User: The target is terpredoxin from Pseudomonas: MPRVVFIDEQSGEYAVDAQDGQSLMEVATQNGVPGIVAECGGSCVCATCRIEIEDAWVEIVGEANPDENDLLQSTGEPMTAGTRLSCQVFIDPSMDGLIVRVPLPA

The starting nanobody is: QVQLVESGGGLVQAGGSLRLSCAASGRTDSLYAMGWFRQAPGKEREFVAVVTTKKGVTDYAHSVKGRFTISRDNAKNTVYLQMNSLKPEDTAVYYCAVKDWYRGGRSYDYWGQGTQVTVSS

Structure prediction before any mutation:
Amino acid sequence: MPRVVFIDEQSGEYAVDAQDGQSLMEVATQNGVPGIVAECGGSCVCATCRIEIEDAWVEIVGEANPDENDLLQSTGEPMTAGTRLSCQVFIDPSMDGLIVRVPLPA
Amino acid sequence: QVQLVESGGGLVQAGGSLRLSCAASGRTDSLYAMGWFRQAPGKEREFVAVVTTKKGVTDYAHSVKGRFTISRDNAKNTVYLQMNSLKPEDTAVYYCAVKDWYRGGRSYDYWGQGTQVTVSS
């Protein structure tokens, strides 16, 4: 059961247990992590779906693929290698200890 | 399409060593992580180790850390698992699995057939 640590810049750390196959959005919303509210109803085009994977984890998690990258770029906000949509990142057993940063609302 | 072939399994006494190999073939240029999993009879499949293809970042399950070493031969698209100080509880079928940047699924994208490792007391 992978443990995920969400780091919210305003309210601190949220260490939660995830199940394989859950998206980071599902994990965060089920555990009350602030800043991931799924305002877009799962369409993954709103600011509340956007997260930053901690640098040490980016290679294991993987960067956004071309389709996700197009969605992220459509917002016009700056991206890093760790910028992902929380609904598109799925937990697997190799992610125990994954660290995810929740950016401040725009 | 990616094919994964494991080898190197067998019977070994406790305290011994084995080295597993997994060769990846097919469309391998977008693979970004290669790992090992294992499944003992009556148990769920569990993560063992992973290595990334870009910078070679590794991670290990707590139960094998310090005893197992994952490594990769970039030129051959082959990942290895060196298993030292083997214990009877390491007995399992060991699977190679890989992640493909284009797939983005809920799990590892391609899996091998598995190789049996049996550690006798």

Where do they meet?

Model: The nanobody's CDR1 and CDR2 loops meet target residues Glu59 to Gly62, its framework covers target Pro93 and Ser94, and CDR3 reaches the areas around target Asn65 and Asp92. All structures and binding effects here are computed predictions, not experimental measurements. Numbering is sequential along each chain, without an antibody scheme. Every substitution is in the nanobody, and each variant is compared with the incumbent, the best design so far.

User: What about isoleucine in place of Lys54, which rests against target Glu59?

Model: Predicted affinity falls sharply, and no reliable binding arrangement emerges. Losing a positive charge beside an acidic residue may be the cause.

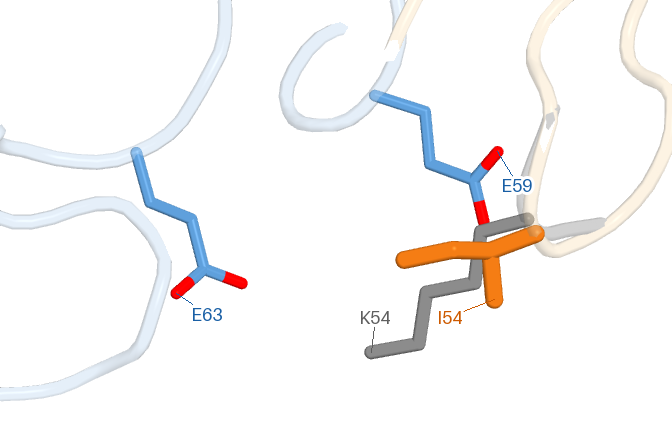
The Ile54 substitution near target Glu59 and Glu63, with the old side chain gray, the new one orange and target residues blue. Each close-up shows one of several predicted models, with close polar atoms joined by dashes; the text follows the consensus of the predictions, so the two can differ.

User: Take histidine in place of both Thr52 and Gly56, and arginine in place of Lys99. On the target, Thr52 hydrogen-bonds to Glu59 and touches Ile60, Gly56 grazes Glu59, and Lys99 bonds to Asp92 and the Ile60 backbone.

Model: This variant heavily underperforms in silico, with no dependable placement. Larger side chains may crowd the site, but none can be blamed individually.

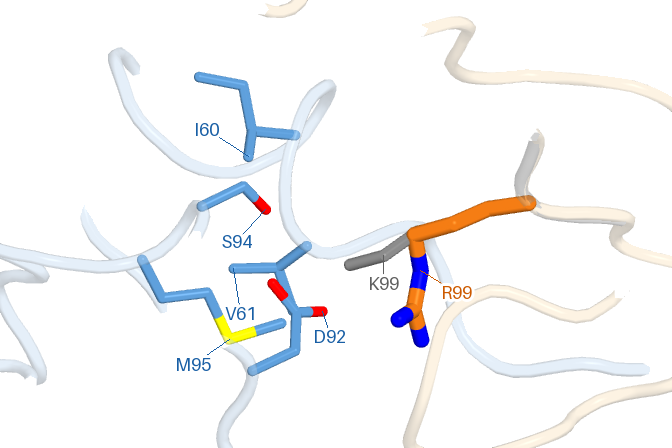
The Arg99 substitution, overlaid on the incumbent's pose near target Ile60 and Asp92.

User: And glutamine in place of Lys99, leucine in place of Gly104, and methionine in place of Tyr108? Lys99 pairs with target Asp92, Gly104 has no steady partner, and Tyr108 touches target Asp92 and Ser94.

Model: Computed binding goes far down, leaving the geometry uncertain. Neutral glutamine cannot keep the salt bridge, which plausibly contributes.

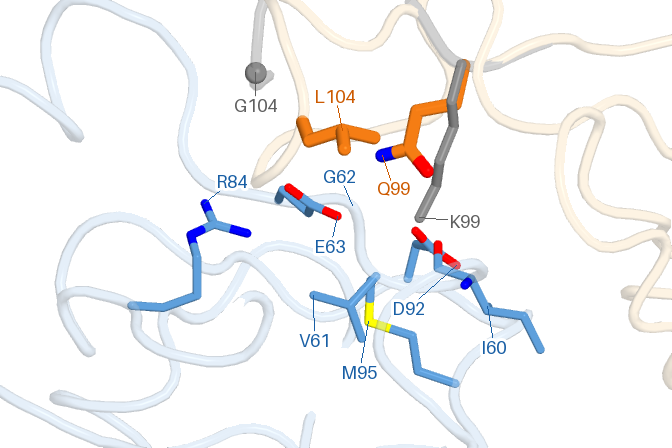
The Gln99 and Leu104 substitutions, overlaid near target Ile60, Glu63 and Asp92.

User: What about leucine in place of both Gly56 and Gly105, with serine in place of Gly104? The first two brush target Glu59 and Phe90 respectively; Gly104 lacks a partner.

Model: It ranks far lower and finds no convincing fit. The loops may need glycine's flexibility or small size at one of these positions.

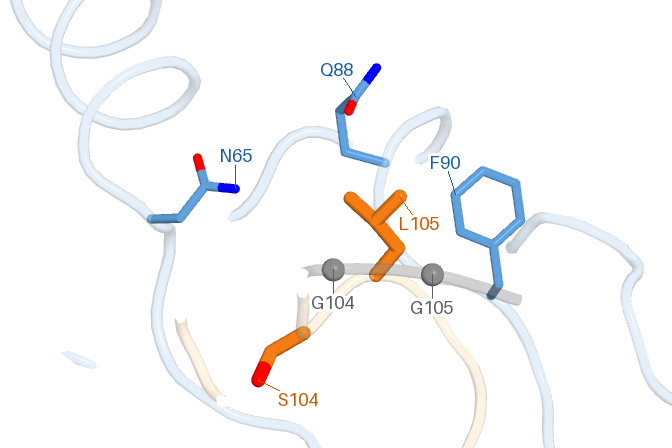
The Leu105 and Ser104 substitutions, overlaid near target Asn65, Gln88 and Phe90.

User: Consider phenylalanine in place of both Tyr32 and Tyr108, and proline in place of Arg106. The old residues hydrogen-bond to the target's Val61 backbone, Ser94 and Gly21 backbone, respectively.

Model: The modelled interface deteriorates severely, and its new contacts are uncertain. All three side chains lose their hydrogen-bonding groups, and proline may also distort CDR3.

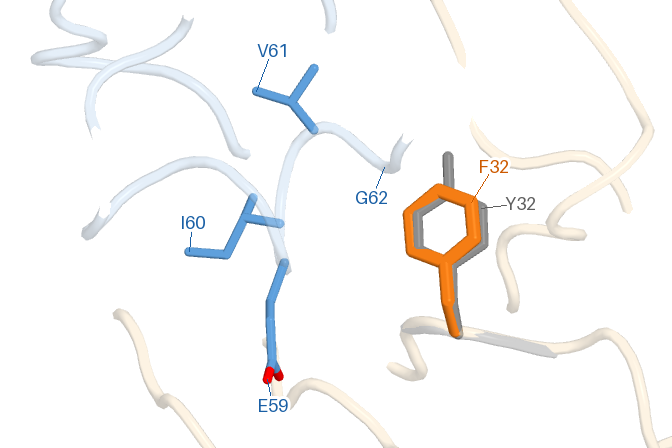
The Phe32 substitution, overlaid near target Val61 and Gly62.

User: How about leucine in place of Ala33, arginine in place of Gly104, and glutamate in place of Arg106? Only Arg106 has steady contacts, with target Gly21 and Phe90.

Model: Predicted affinity falls steeply, without a trustworthy structure. Charge reversal against an acidic target could hurt, as could bulk at position 33.

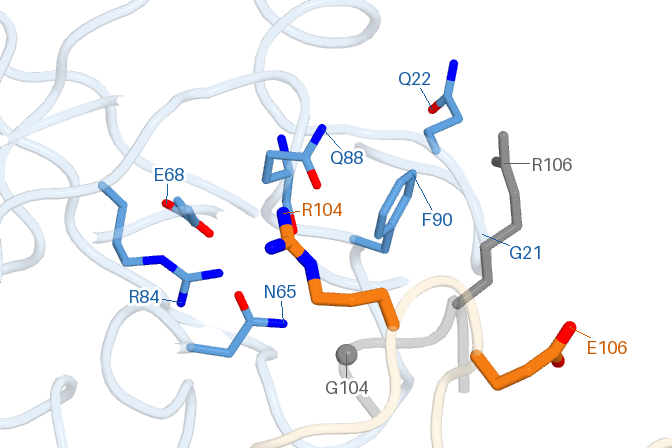
The Glu106 and Arg104 substitutions, overlaid near target Gly21, Asn65 and Phe90.

User: And arginine in place of the unpartnered Gly104, alone?

Model: Computed binding is essentially unchanged, so the incumbent stays. Arg104 hydrogen-bonds to target Asn65 and Gln88, while nanobody Val57 takes over from Lys54 against target Glu59. The new bonds may only repay the cost of displacing water.

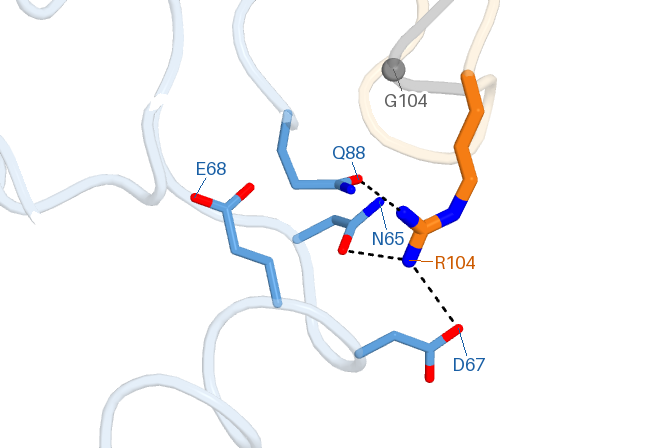
The Arg104 substitution near target Asn65, Asp67 and Gln88.

User: What of phenylalanine in place of Lys55, serine in place of Arg106, and aspartate in place of Tyr108? On the target, Lys55 contacts Glu59, Arg106 meets Gly21 and Phe90, and Tyr108 touches Asp92 and Ser94.

Model: The variant ranks much lower and cannot be placed reliably. Removing two positive charges and adding a negative one probably suits this acidic surface poorly.

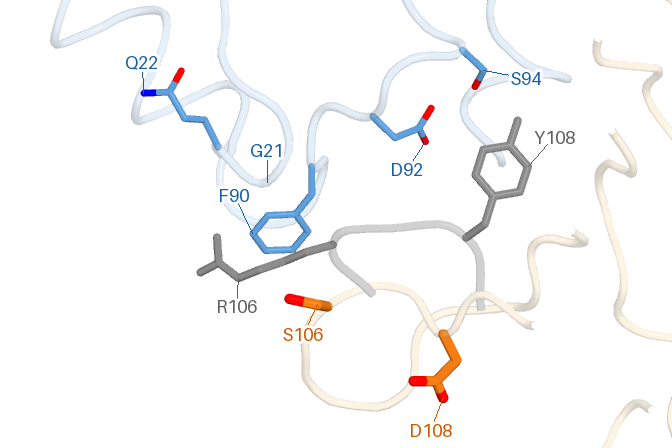
The Ser106 and Asp108 substitutions, overlaid near target Gly21, Phe90 and Asp92.

User: Take serine in place of Trp101, arginine in place of Gly104, and tryptophan in place of Tyr108. Trp101 lies along target Glu63 to Pro66, hydrogen-bonding to the backbone; Gly104 is free, and Tyr108 touches target Asp92 and Ser94.

Model: Predicted affinity rises, and all three substitutions enter the incumbent. Arg104 forms a salt bridge with target Asp67, and Trp108 hydrogen-bonds to target Asp92 while lying against it and Ser94. Ser101 has no steady partner, Tyr32 stops packing against target Val61, and Arg106 releases target Gly21. The new bonds to acidic residues may outweigh those losses, though no single substitution can take the credit.

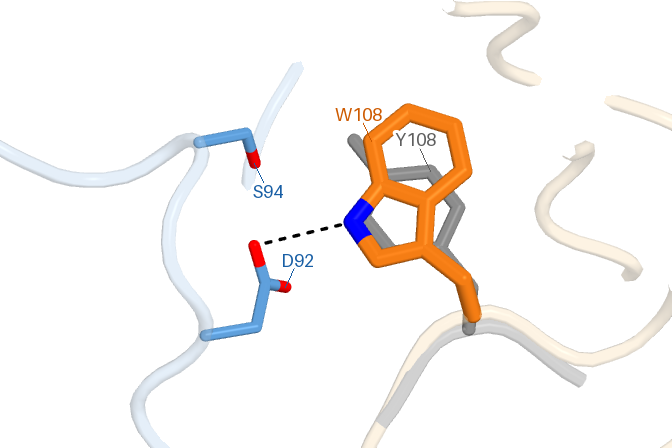
The Trp108 substitution beside target Asp92 and Ser94.

User: What about glutamate in place of Gly56, lysine in place of Arg104, and leucine in place of Trp108? Gly56 skims target Glu59, while the other two hold target Asp67 and Asp92.

Model: Computed binding goes down sharply. Glu56 and Leu108 make no lasting contact, and Lys104 only grazes target Asn65. Losing both acidic partners probably matters more than Lys99's new hydrogen bond to target Ser94.

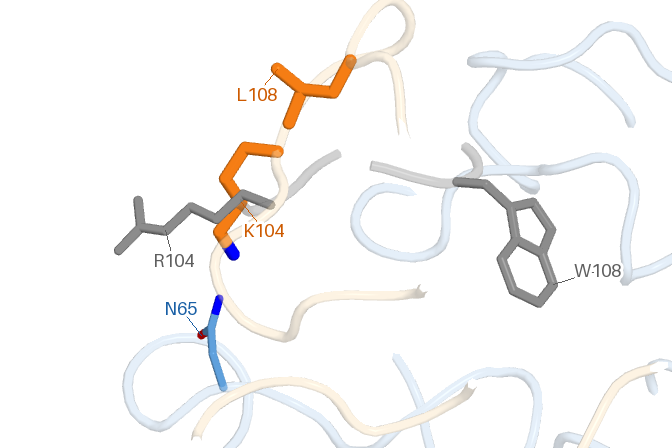
The Leu108 and Lys104 substitutions with target Asn65, the incumbent overlaid on the variant's pose.

User: And valine in place of Ala33, which has no steady target contact?

Model: The modelled interface improves, and Val33 is carried forward. It nestles against target Ile60, probably filling a small hydrophobic gap. Arg106 also regains the target's Gly21 backbone and forms a salt bridge with target Glu26, although Lys99 loses its bond to target Ile60 and Trp108 leaves target Ser94.

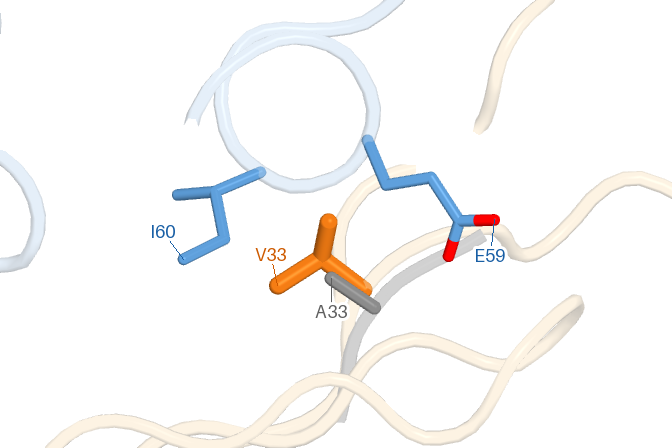
The Val33 substitution near target Glu59 and Ile60.

User: What does leucine in place of Lys99 do? The lysine pairs with target Asp92.

Model: It drastically underperforms in silico, with no credible docking arrangement. This lone change suggests that the salt bridge is important. Arginine and glutamine here also ranked far lower, though alongside other substitutions.

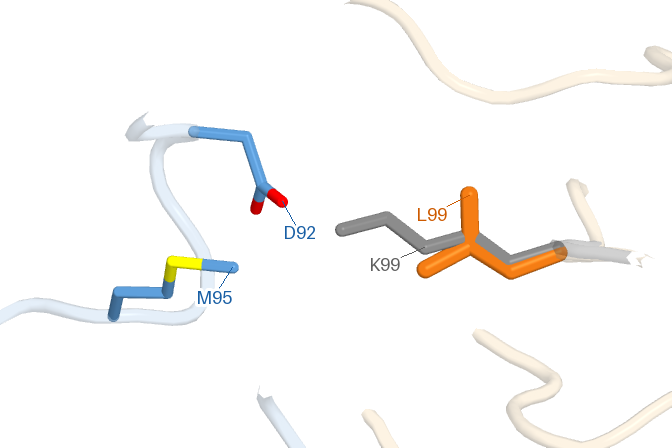
The Leu99 substitution, overlaid near target Asp92 and Met95.

User: Consider valine in place of Gly105, methionine in place of Arg106, and asparagine in place of Trp108. On the target, Gly105 brushes Phe90, Arg106 engages Gly21, Glu26 and Phe90, and Trp108 holds Asp92.

Model: Predicted affinity falls a long way. Val105 settles against target Phe90 and Asp92, and Lys99 gains hydrogen bonds to target Ile60 and Ser94. But Met106 scarcely reaches target Asp92 and Asn108 has no stable contact, so the gains apparently cannot replace the charge and aromatic surface.

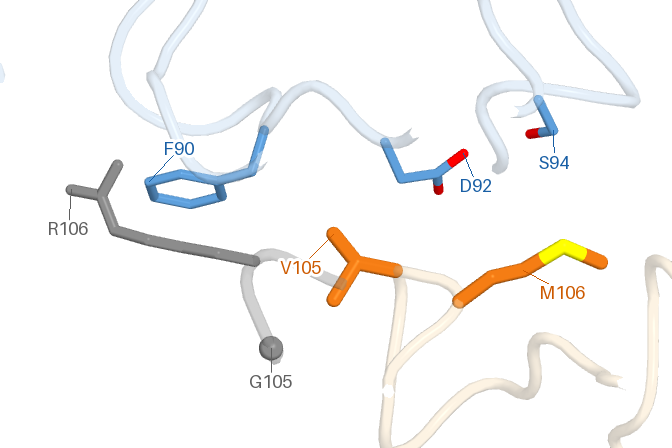
The Met106 and Val105 substitutions near target Phe90 and Asp92, the incumbent overlaid on the variant's pose.

User: How about leucine in place of Val33, which sits against target Ile60?

Model: That variant ranks far lower. Leucine still touches target Ile60, but the nanobody shifts, separating Val57 from that residue and Arg106 from target Glu26. The space seemingly fits valine, with alanine too short and leucine too long.

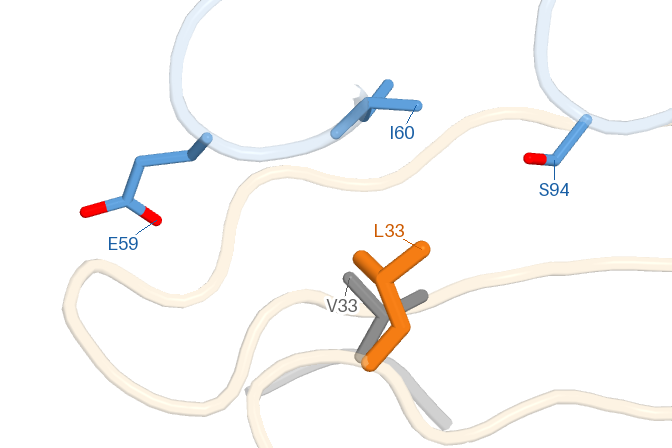
The Leu33 substitution near target Glu59, Ile60 and Ser94.

User: And tyrosine in place of both Lys54 and Arg104, with histidine in place of Val57? On the target, Lys54 touches Glu59, Arg104 pairs with Asp67, and Val57 contacts Glu59 and Ile60.

Model: The modelled interface deteriorates greatly, leaving no well-defined complex. Two positive charges disappear beside acidic partners, a plausible cause, though the bulky rings may also interfere.

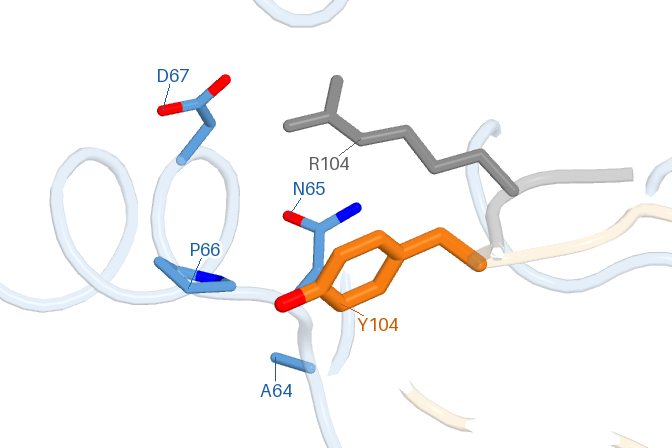
The Tyr104 substitution, overlaid near target Asn65 and Asp67.

User: What about glycine in place of Arg106, the partner of target Gly21, Glu26 and Phe90?

Model: Computed binding goes down. Gly106 merely skims target Phe90 and Asp92, while Trp108 recovers contact with target Ser94. Arginine's reach and charge are the likely losses.

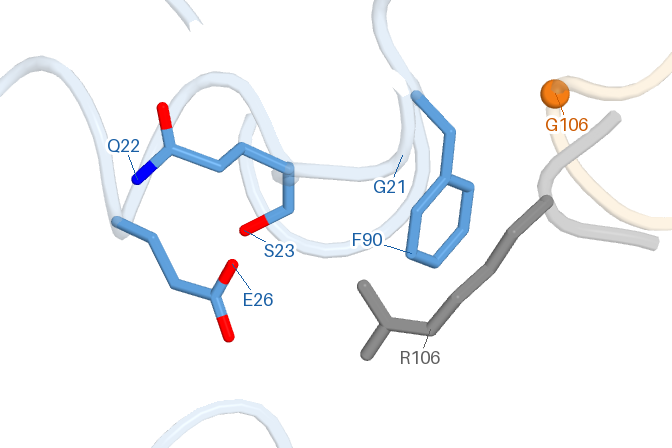
The Gly106 substitution near target Gly21, Glu26 and Phe90.

User: And arginine in place of Tyr32, which now rests on target Gly62?

Model: It underperforms in silico. Arg32 keeps that contact and hydrogen-bonds to the target backbone from Glu59 to Val61, but Val33 loses target Ile60. The polar bonds may come at the expense of more useful hydrophobic packing.

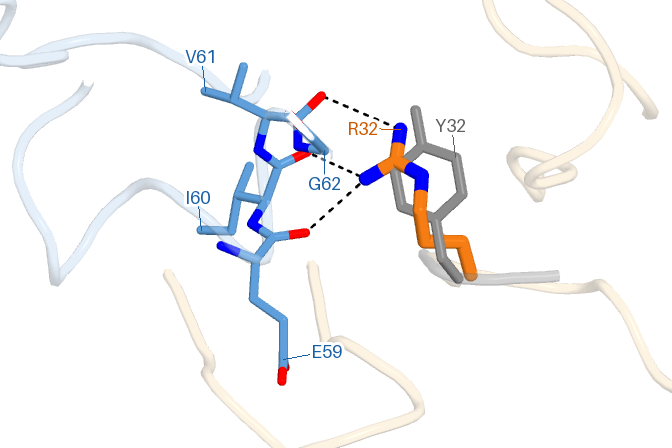
The Arg32 substitution beside target Glu59 through Gly62.

User: What about methionine in place of Gly105, which lightly touches target Phe90?

Model: Predicted affinity holds about level, and the incumbent remains. Methionine also only grazes target Phe90, so its length apparently adds little.

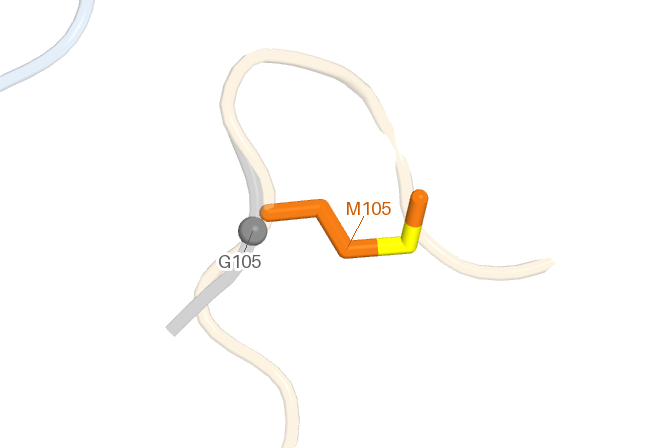
The Met105 substitution, with no target residue close enough to be drawn.

User: Which design is best overall?

Model: The best-ranked sequence is: QVQLVESGGGLVQAGGSLRLSCAASGRTDSLYVMGWFRQAPGKEREFVAVVTTKKGVTDYAHSVKGRFTISRDNAKNTVYLQMNSLKPEDTAVYYCAVKDSYRRGRSWDYWGQGTQVTVSS

It carries valine in place of Ala33, serine in place of Trp101, arginine in place of Gly104, and tryptophan in place of Tyr108. It far outperforms the start in silico, with moderate confidence in the predicted interface.

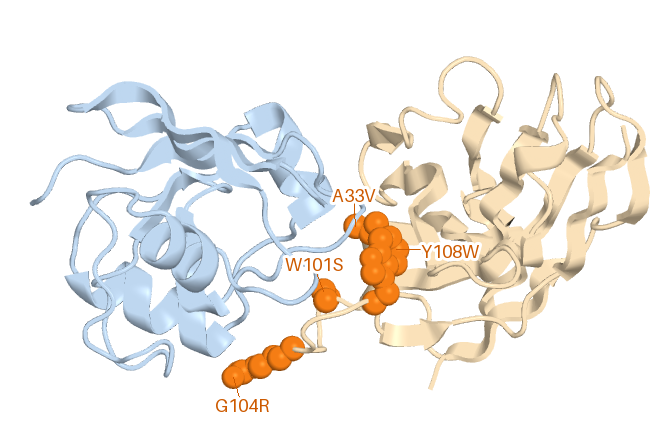
The final complex, with the target pale blue, the nanobody pale orange and the substituted side chains as orange spheres.

User: What does this target want from a binder?

Model: The predictions favor positive side chains facing the target's acidic ones: Lys99 at Asp92, Arg106 at Glu26, Lys54 near Glu59, and Arg104 at Asp67. Single substitutions support the first three. Arg104 is neutral alone, and appears in an improvement only together with Ser101 and Trp108, whose aromatic side chain offers target Asp92 both packing and a hydrogen bond.

They also favor compact hydrophobic residues, Val33 and Val57, against target Ile60. The modelled complex retains Thr52 bonding to target Glu59, Tyr32 over target Gly62, and framework Phe37 and Phe47 over target Pro93.

The predictions argue against removing the charges at nanobody positions 54, 99 and 106, lengthening Val33 to leucine, or putting arginine at 32. Nonaromatic residues at 108 also look unfavorable, though they appear only in combinations. New hydrogen bonds are worth pursuing only when weighed against the packing and salt bridges they may displace.